# Nanobody changes against a HigA family antidote protein

Target: HigA family addiction module antidote protein, from Aurantimonadaceae: MPSFARPIHPGEYLREEYLVPLGLSAGSLARRLSLPRTRIERIVKKEVGISSDTALRLGRYFGTRQQFWTNFQHAYELETGARTLAGELEAITPRSEEQGAA

Starting nanobody, the first reference: QVQLVESGGGSVQAGGSLRLSCAASGYTSSIKQYGWFRQAPGKEREGVAALDLRDGRTYYADSVKGRFTVSLDNAKNTVYLQMNSLKPEDTALYYCAAVNAPLGGIINPLLMDYWGQGTQVTVSA

Predicted complex (target, then binder):
């Protein structure tokens, strides 16, 4: 399914596309990134997002471009935000649709 | 550095077929996934299809599933999008994109590393 069907948390992506195929545990990855075990555990459990600090370390370790993990986090936040804020966003009139005359 | 060049766009009547090509050049050994995207006038760019190079799996948006097929010719470093049973709603500028990470079928413009310039597909009623 394309990501547009449901948002994919970056921690789920990290677990399913990197940790599982490579046989890495969250603890093993945390050691390689010089981070506390709990930082990676919470990410893969989808309890927190990926900070820029963690994103840079992931990019270095896995060889993705520098912005990849931050862009993933941003895409996730926009997708979930659009769903949770839909009613509030609909109540905002775009400036271009504001009618003053005629 | 990777360059992507699309071709094969054109005009066709509803029910017709087109095959788009995306020739990749440069450091293509780093590519882990190709994607096809499209953008209709006044709309946001949307994902259409993806090919994961690790396992050869293909993924499709619900709106094109069963009608479009993505494939790769490794010898030519060329990705194809076969589009059958075309509808006026398929009219858009079609883009080839590539990423250096395995996305597992995630098709999101923010995640792509490289983009082509696009090729126009117009489907008349």

Nobody has measured binding here; every structure and every effect described below is the output of a structure prediction model.

## L103N

This mutant changes one residue in CDR3, the nanobody's third binding loop (numbers simply count along the chain). It is predicted to strongly destabilize the complex, so the reference stays. In the reference, L103 rests against the target's Y13 and F68. With N103 the model no longer settles on a way of docking, so no new contacts can be read. A likely reason is that asparagine's polar side chain is a poor substitute for leucine beside two aromatic rings.

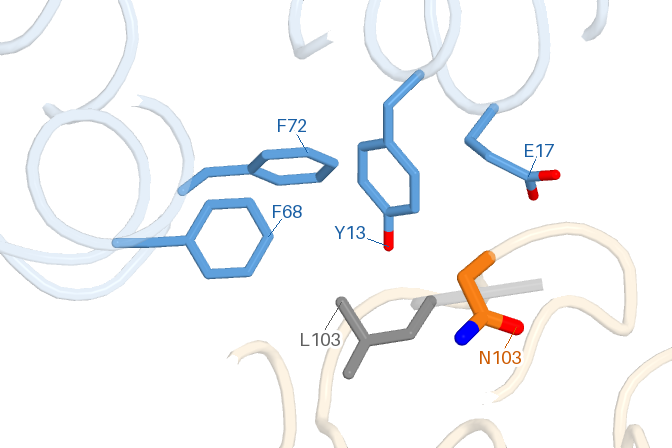
L103N, with the old side chain in gray, the new one in orange and the target's Y13, E17, F68 and F72 in blue. Dashes in these pictures mark polar contacts in a single prediction; the discussion ignores those that don't recur across predictions.

## L53I, A101P

One change is in CDR2 and the other in CDR3. Together they are predicted to destabilize the complex, and the reference is kept. Residue 53 has no lasting contact with the target as leucine or as isoleucine. A101 touches the target's F68, and P101 still does, but the neighboring P102 loses its contact with the target's Y18. Proline stiffens the backbone, which may disturb that neighbor, though the pair of changes was not separated.

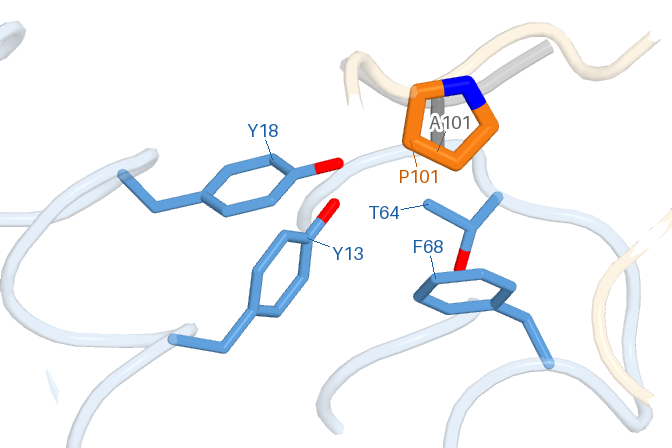
A101P, shown with the target's Y13, Y18, T64 and F68.

## A101Y, I106H, N108I

All three changes are in CDR3. The mutant is predicted to destabilize the complex and is not carried forward. Y101 gains ground: it keeps F68, adds the target's T64 and R65, and its side chain hydrogen-bonds to the backbone of R65. I108 now sits against the target's A75, which N108 only grazed. H106, however, gives up the target's S3 and F72, keeping I8 and adding P2. Elsewhere, P102 loses Y18, and the backbone of L110 loses its hydrogen bond to N71. Histidine is more polar than isoleucine, which may suit this greasy spot less well, but the three effects cannot be told apart.

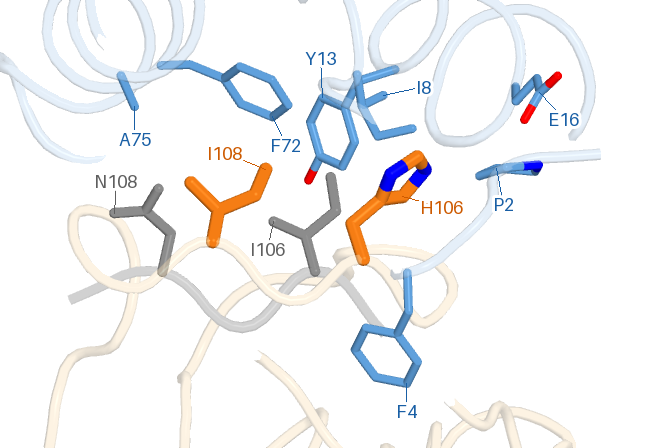
I106H and N108I, shown with the target's P2, F4, I8, Y13, E16, F72 and A75.

## L103I

The CDR3 position from the first mutant now takes isoleucine. The change is predicted to leave the stability of the complex about where it was, and the reference stays. I103 touches the same two target residues as L103, Y13 and F68. Leucine and isoleucine are equal in size and both nonpolar, which probably explains the near tie.

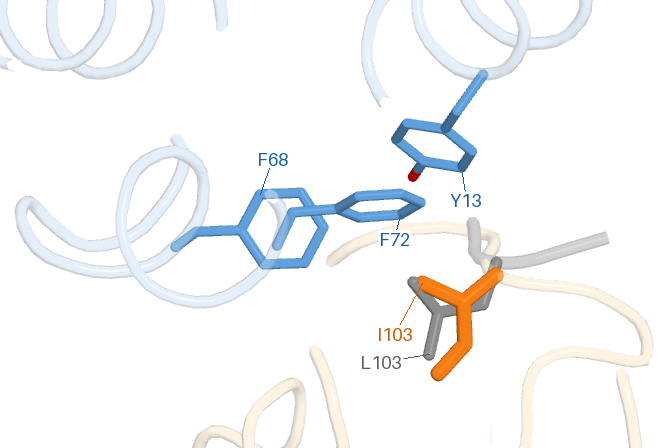
L103I, shown with the target's Y13, F68 and F72.

## Q33L

This change is in CDR1. It is predicted to stabilize the complex, and the Q33L mutant becomes the reference. Neither Q33 nor L33 has a lasting contact with the target. The one gain listed is at a distance, where I106 now reaches the target's Y13. The contacts do not show how residue 33 brings this about.

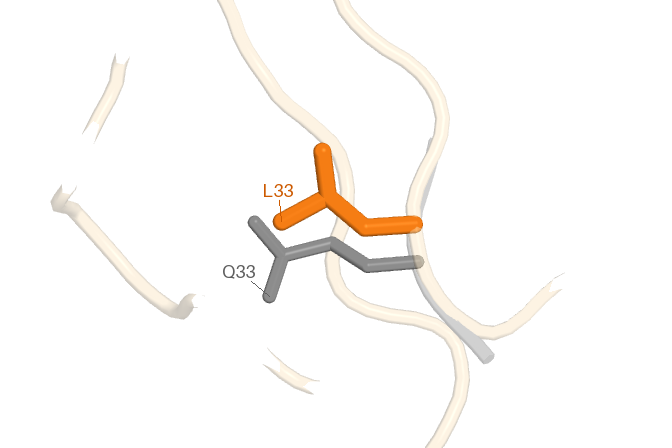
Q33L, with no target residue close enough to be drawn.

## L103I, L111G, D113W

These three CDR3 changes are made together on the Q33L reference. They are predicted to strongly destabilize the complex, and the reference holds. In it, L103 contacts the target's Y13 and F68, L111 contacts N71 and F72, and D113 forms a salt bridge with R65. The mutant has no dependable docked arrangement to compare. L103I was nearly neutral alone in the starting design, so suspicion falls on the other two: glycine has no side chain to cover N71 and F72, and tryptophan has no charge to pair with R65. Which matters more is unknown.

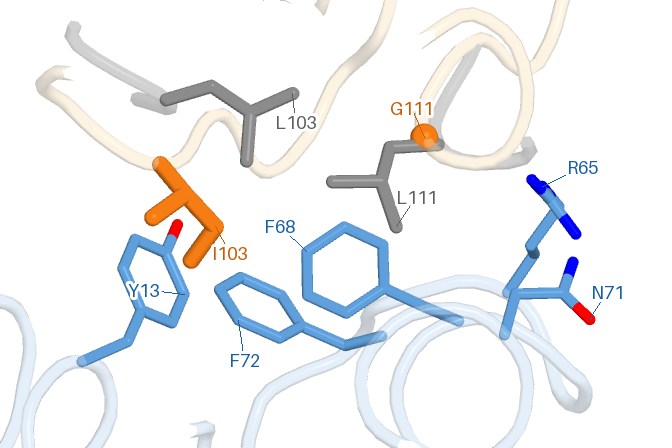
L103I and L111G, laid onto the reference's pose, with the target's Y13, R65, F68, N71 and F72.

## L103Y, I106L, L111I

Three nonpolar CDR3 side chains are exchanged at once. The mutant is predicted to strongly destabilize the complex and is dropped. In the reference, these residues cover the target's Y13 and F68 (L103), I8, Y13 and F72 (I106), and N71 and F72 (L111). The model gives no trustworthy placement for the replacements. Tyrosine is much bulkier than leucine and may not fit at 103, but no single change can be blamed.

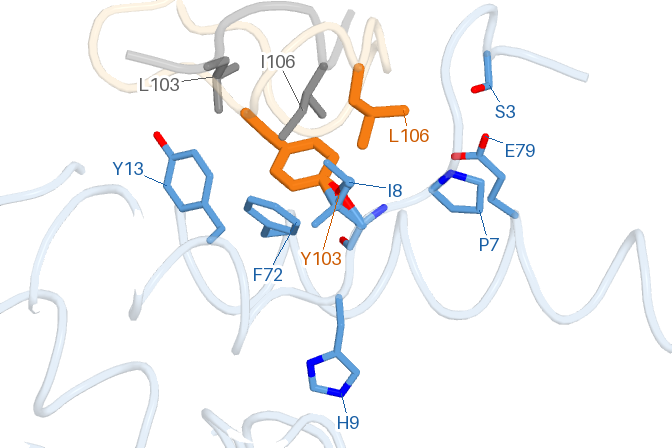
L103Y and I106L, shown with the target's S3, P7, I8, H9, Y13, F72 and E79.

## G105L, D113Q

Both changes are in CDR3. They are predicted to strongly destabilize the complex, so the reference remains. G105 only brushes the target's S3 and F4, while D113 holds a salt bridge with R65. The model finds no reliable docking for the mutant. Glutamine is neutral and cannot keep the salt bridge, a plausible part of the loss, although the added bulk of L105 could contribute too.

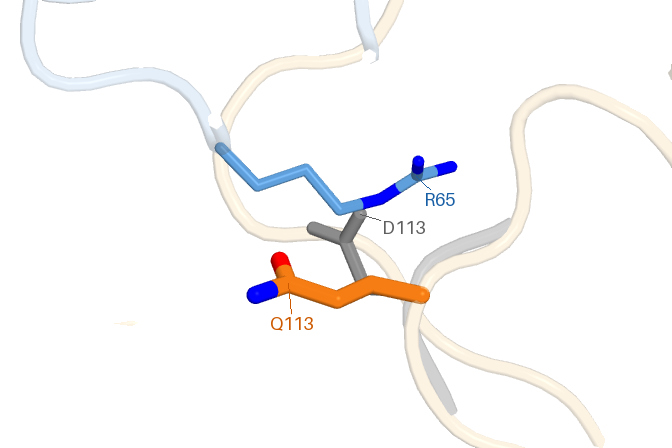
D113Q, laid onto the reference's pose, with the target's R65.

## V99T, I106F, N108S

Three more CDR3 changes arrive together. They are predicted to stabilize the complex, and this mutant becomes the new reference. F106 gives up Y13 but spreads across the target's P7, I8, F72, A75, Y76 and E79. T99 loses the contact V99 had with F68, and S108 merely grazes A75. The whole pose shifts: A50 and Y59 in CDR2 now meet the target's F4, L103 trades F68 for F72, and the backbone of P102 loses its hydrogen bond to Y13. Phenylalanine's larger nonpolar ring probably helps by covering more of the surface, though the shares of the three changes are not separated.

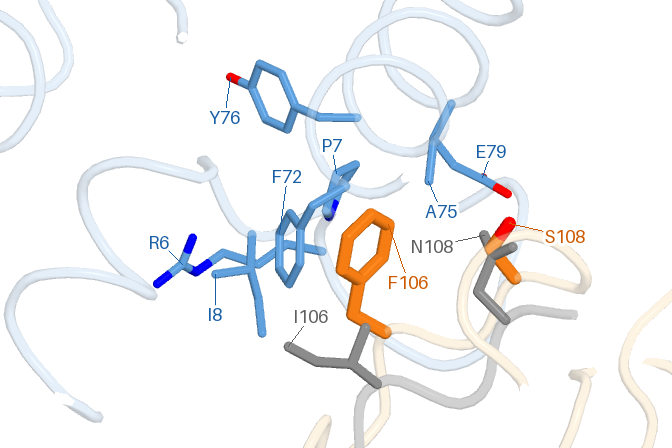
I106F and N108S, shown with the target's R6, P7, I8, F72, A75, Y76 and E79.

## I107A, S108L

These are neighbors in CDR3. The mutant is predicted to destabilize the complex, and the reference stays. A107 still touches the target's F4, as I107 did, and L108 picks up S3. L110 also gains N71, while A61 loses F4. Alanine is smaller than isoleucine and may fill the space near F4 less well, but L108 could equally be at fault.

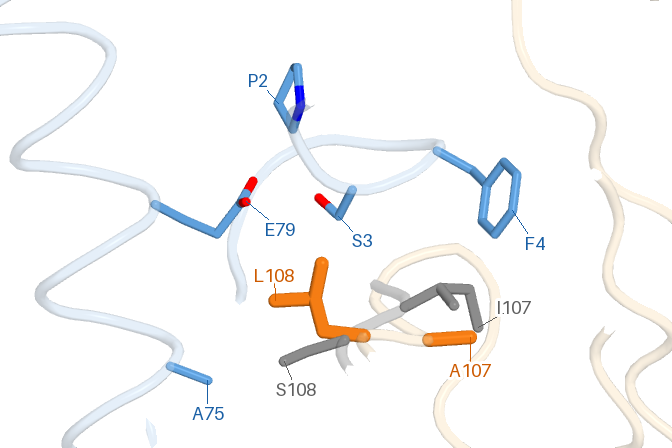
S108L and I107A, shown with the target's P2, S3, F4, A75 and E79.

## M112E

This single change is near the end of CDR3. It is predicted to destabilize the complex and is not kept. M112 and E112 both lie at the fringe of the target's R65, so the new negative charge wins no firm partner. L103 also loses its contact with F72. Beyond that, the contacts do not explain the result.

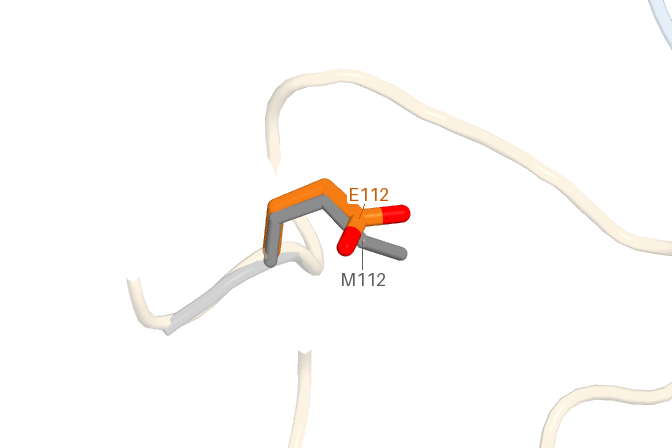
M112E, with no target residue close enough to be drawn.

## F106H

Here the phenylalanine at 106 is replaced on its own. The change is predicted to destabilize the complex, leaving the reference in place. F106 covers six target residues, P7, I8, F72, A75, Y76 and E79; H106 keeps only I8. Some contacts appear elsewhere: P102's backbone hydrogen-bonds to Y13, and L103 and L111 reach F68. Against that, A61 loses F4, L103 loses F72 and L111 loses A75. Histidine's ring is smaller and more polar, which likely makes it a weaker cover for this patch.

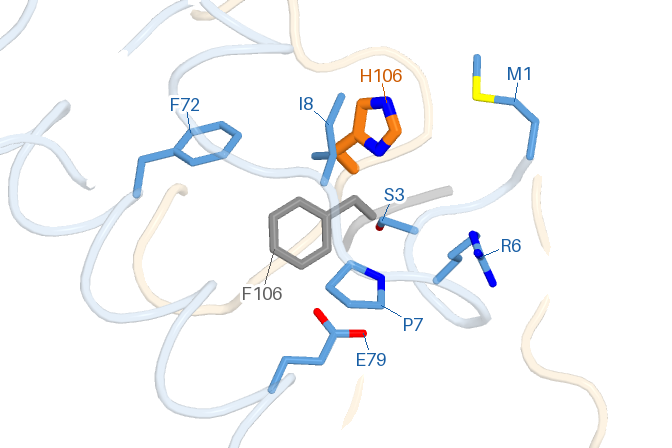
F106H, shown with the target's M1, S3, R6, P7, I8, F72 and E79.

## R54G, S108F, L111P

One CDR2 change joins two in CDR3. The mutant is predicted to strongly destabilize the complex and is rejected. In the reference, R54 forms a salt bridge with the target's E17, L111 rests on N71, F72 and A75, and S108 only skims A75. The mutant's docking is too uncertain to read. Glycine cannot replace arginine's charge, a probable contributor, but the three changes remain tangled.

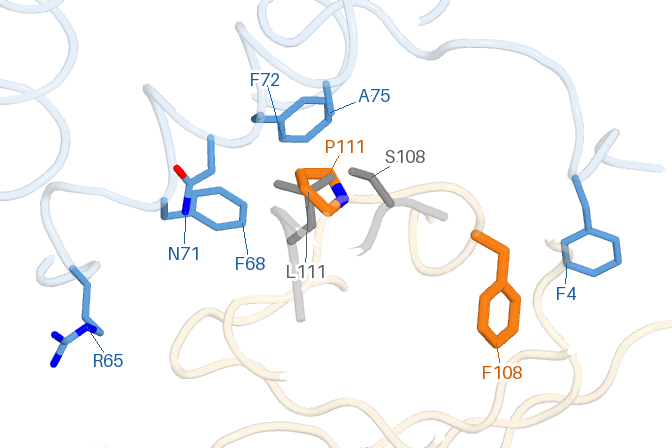
L111P and S108F, shown with the target's F4, R65, F68, N71, F72 and A75.

## D55G, I107V

One change is in CDR2, the other in CDR3. Together they are predicted to stabilize the complex, and this mutant is the new reference. Residue 55 has no lasting contact before or after. V107 keeps I107's contact with the target's F4, while A61 loses its own. The contacts list no gain, so they leave the improvement unexplained.

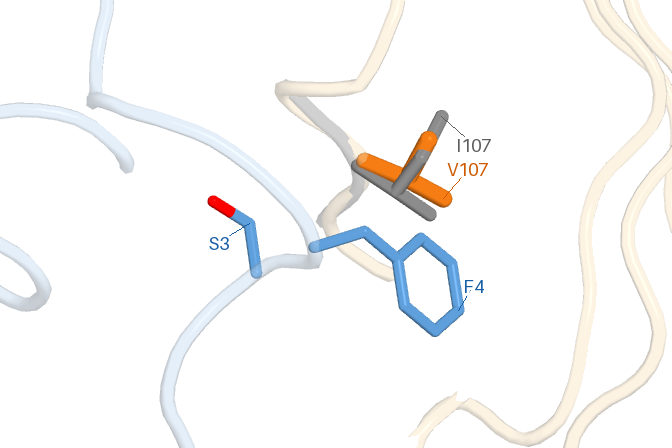
I107V, shown with the target's S3 and F4.

## R54K, Y59L, P102T

Two CDR2 changes are combined with one in CDR3. They are predicted to strongly destabilize the complex, and the reference stands. K54 keeps the salt bridge with the target's E17, and L59 keeps F4. T102 keeps its backbone hydrogen bond to Y13 but loses P102's contact with E17. Other losses are G105's backbone hydrogen bonds with F4 and A5, and L111's contact with A75; A61 gains F4. The lost backbone bonds may account for part of the drop, but not for which change caused it.

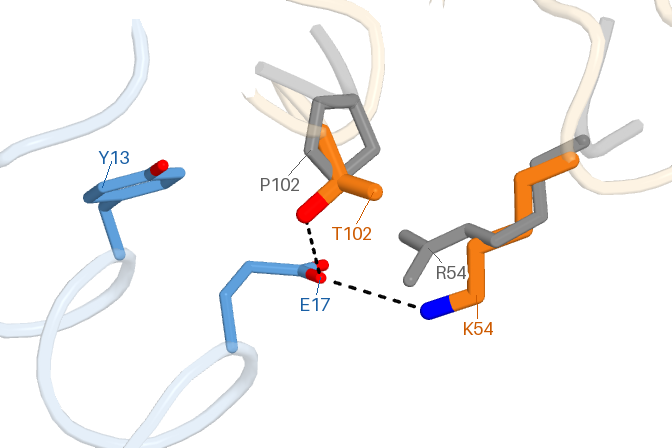
P102T and R54K, shown with the target's Y13 and E17.

## L110E

This is a lone change in CDR3. It is predicted to destabilize the complex, so the reference is unchanged. Both residues make backbone hydrogen bonds to the target's R65 and N71. L110 also lies against H74 and A75; E110 lies against N71 and H74, and its side chain hydrogen-bonds to H74 and to the backbone of A75. More hydrogen bonds do not bring a better prediction here, perhaps because burying a charged group carries a cost that leucine avoids.

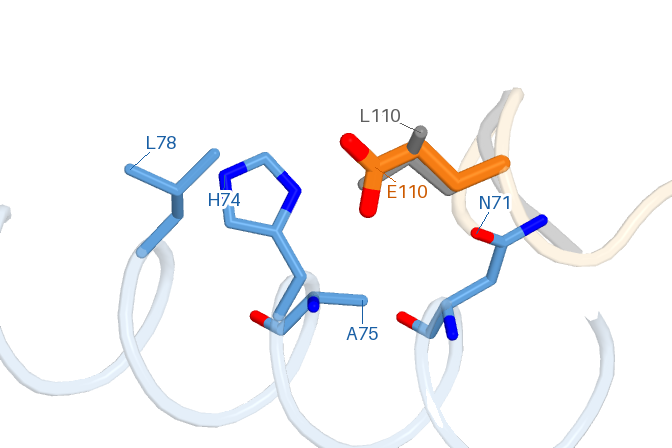
L110E, shown with the target's N71, H74, A75 and L78.

## L110T, D113W

Both changes are in CDR3. The mutant is predicted to strongly destabilize the complex, and the reference is retained. T110 keeps the backbone hydrogen bond to the target's N71 but loses the one to R65, and it touches N71 instead of H74 and A75. W113 rests on R65 without the salt bridge D113 made. P109 gains M1. Losing the charge pair probably hurts, but the smaller side chain at 110 may matter as well.

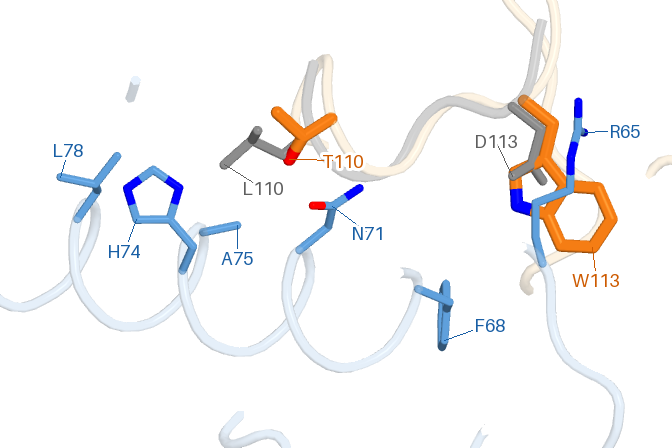
L110T and D113W, shown with the target's R65, F68, N71, H74, A75 and L78.

## The final design

The best design overall is the D55G, I107V mutant, which also carries Q33L, V99T, I106F and N108S. It is predicted to be far more stable in complex with the target than the starting nanobody.

Final nanobody: QVQLVESGGGSVQAGGSLRLSCAASGYTSSIKLYGWFRQAPGKEREGVAALDLRGGRTYYADSVKGRFTVSLDNAKNTVYLQMNSLKPEDTALYYCAATNAPLGGFVSPLLMDYWGQGTQVTVSA

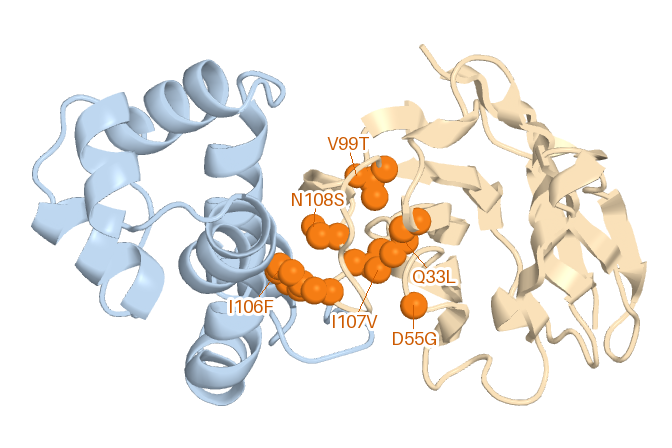
The whole final complex, with the target in pale blue, the nanobody in pale orange and the side chains that differ from the start as orange spheres.

## What this target wants from a binder

The predictions favor a CDR3 that lays nonpolar side chains over the target's aromatic and greasy surface, with charged contacts at its edges. Position 106 is the broadest contact. Phenylalanine there is favored over histidine in a direct swap, and it arrived in a mutant that improved on isoleucine, though with two other changes. Position 103 wants a medium-sized nonpolar residue: leucine and isoleucine are nearly equal, while asparagine alone is very costly. Position 110 favors leucine over glutamate, even though glutamate adds hydrogen bonds.

Other lessons are less certain. D113 pairs with the target's R65, and all three mutants that replace it do very badly, but always alongside other changes. R54 pairs with the target's E17; lysine preserves that pairing, yet its mutant also fails, so charge alone does not guarantee a good result. L111 appears worth keeping, since glycine, isoleucine and proline each appear in failed combinations. At 107, valine appears in an improved mutant and alanine in a poorer one, neither alone.

The predictions advise against putting polar or charged groups in the greasy center, and against giving up the charge pairs at the edge. They also caution against judging by contacts alone: Q33L helps without touching the target, and M112E hurts from its fringe.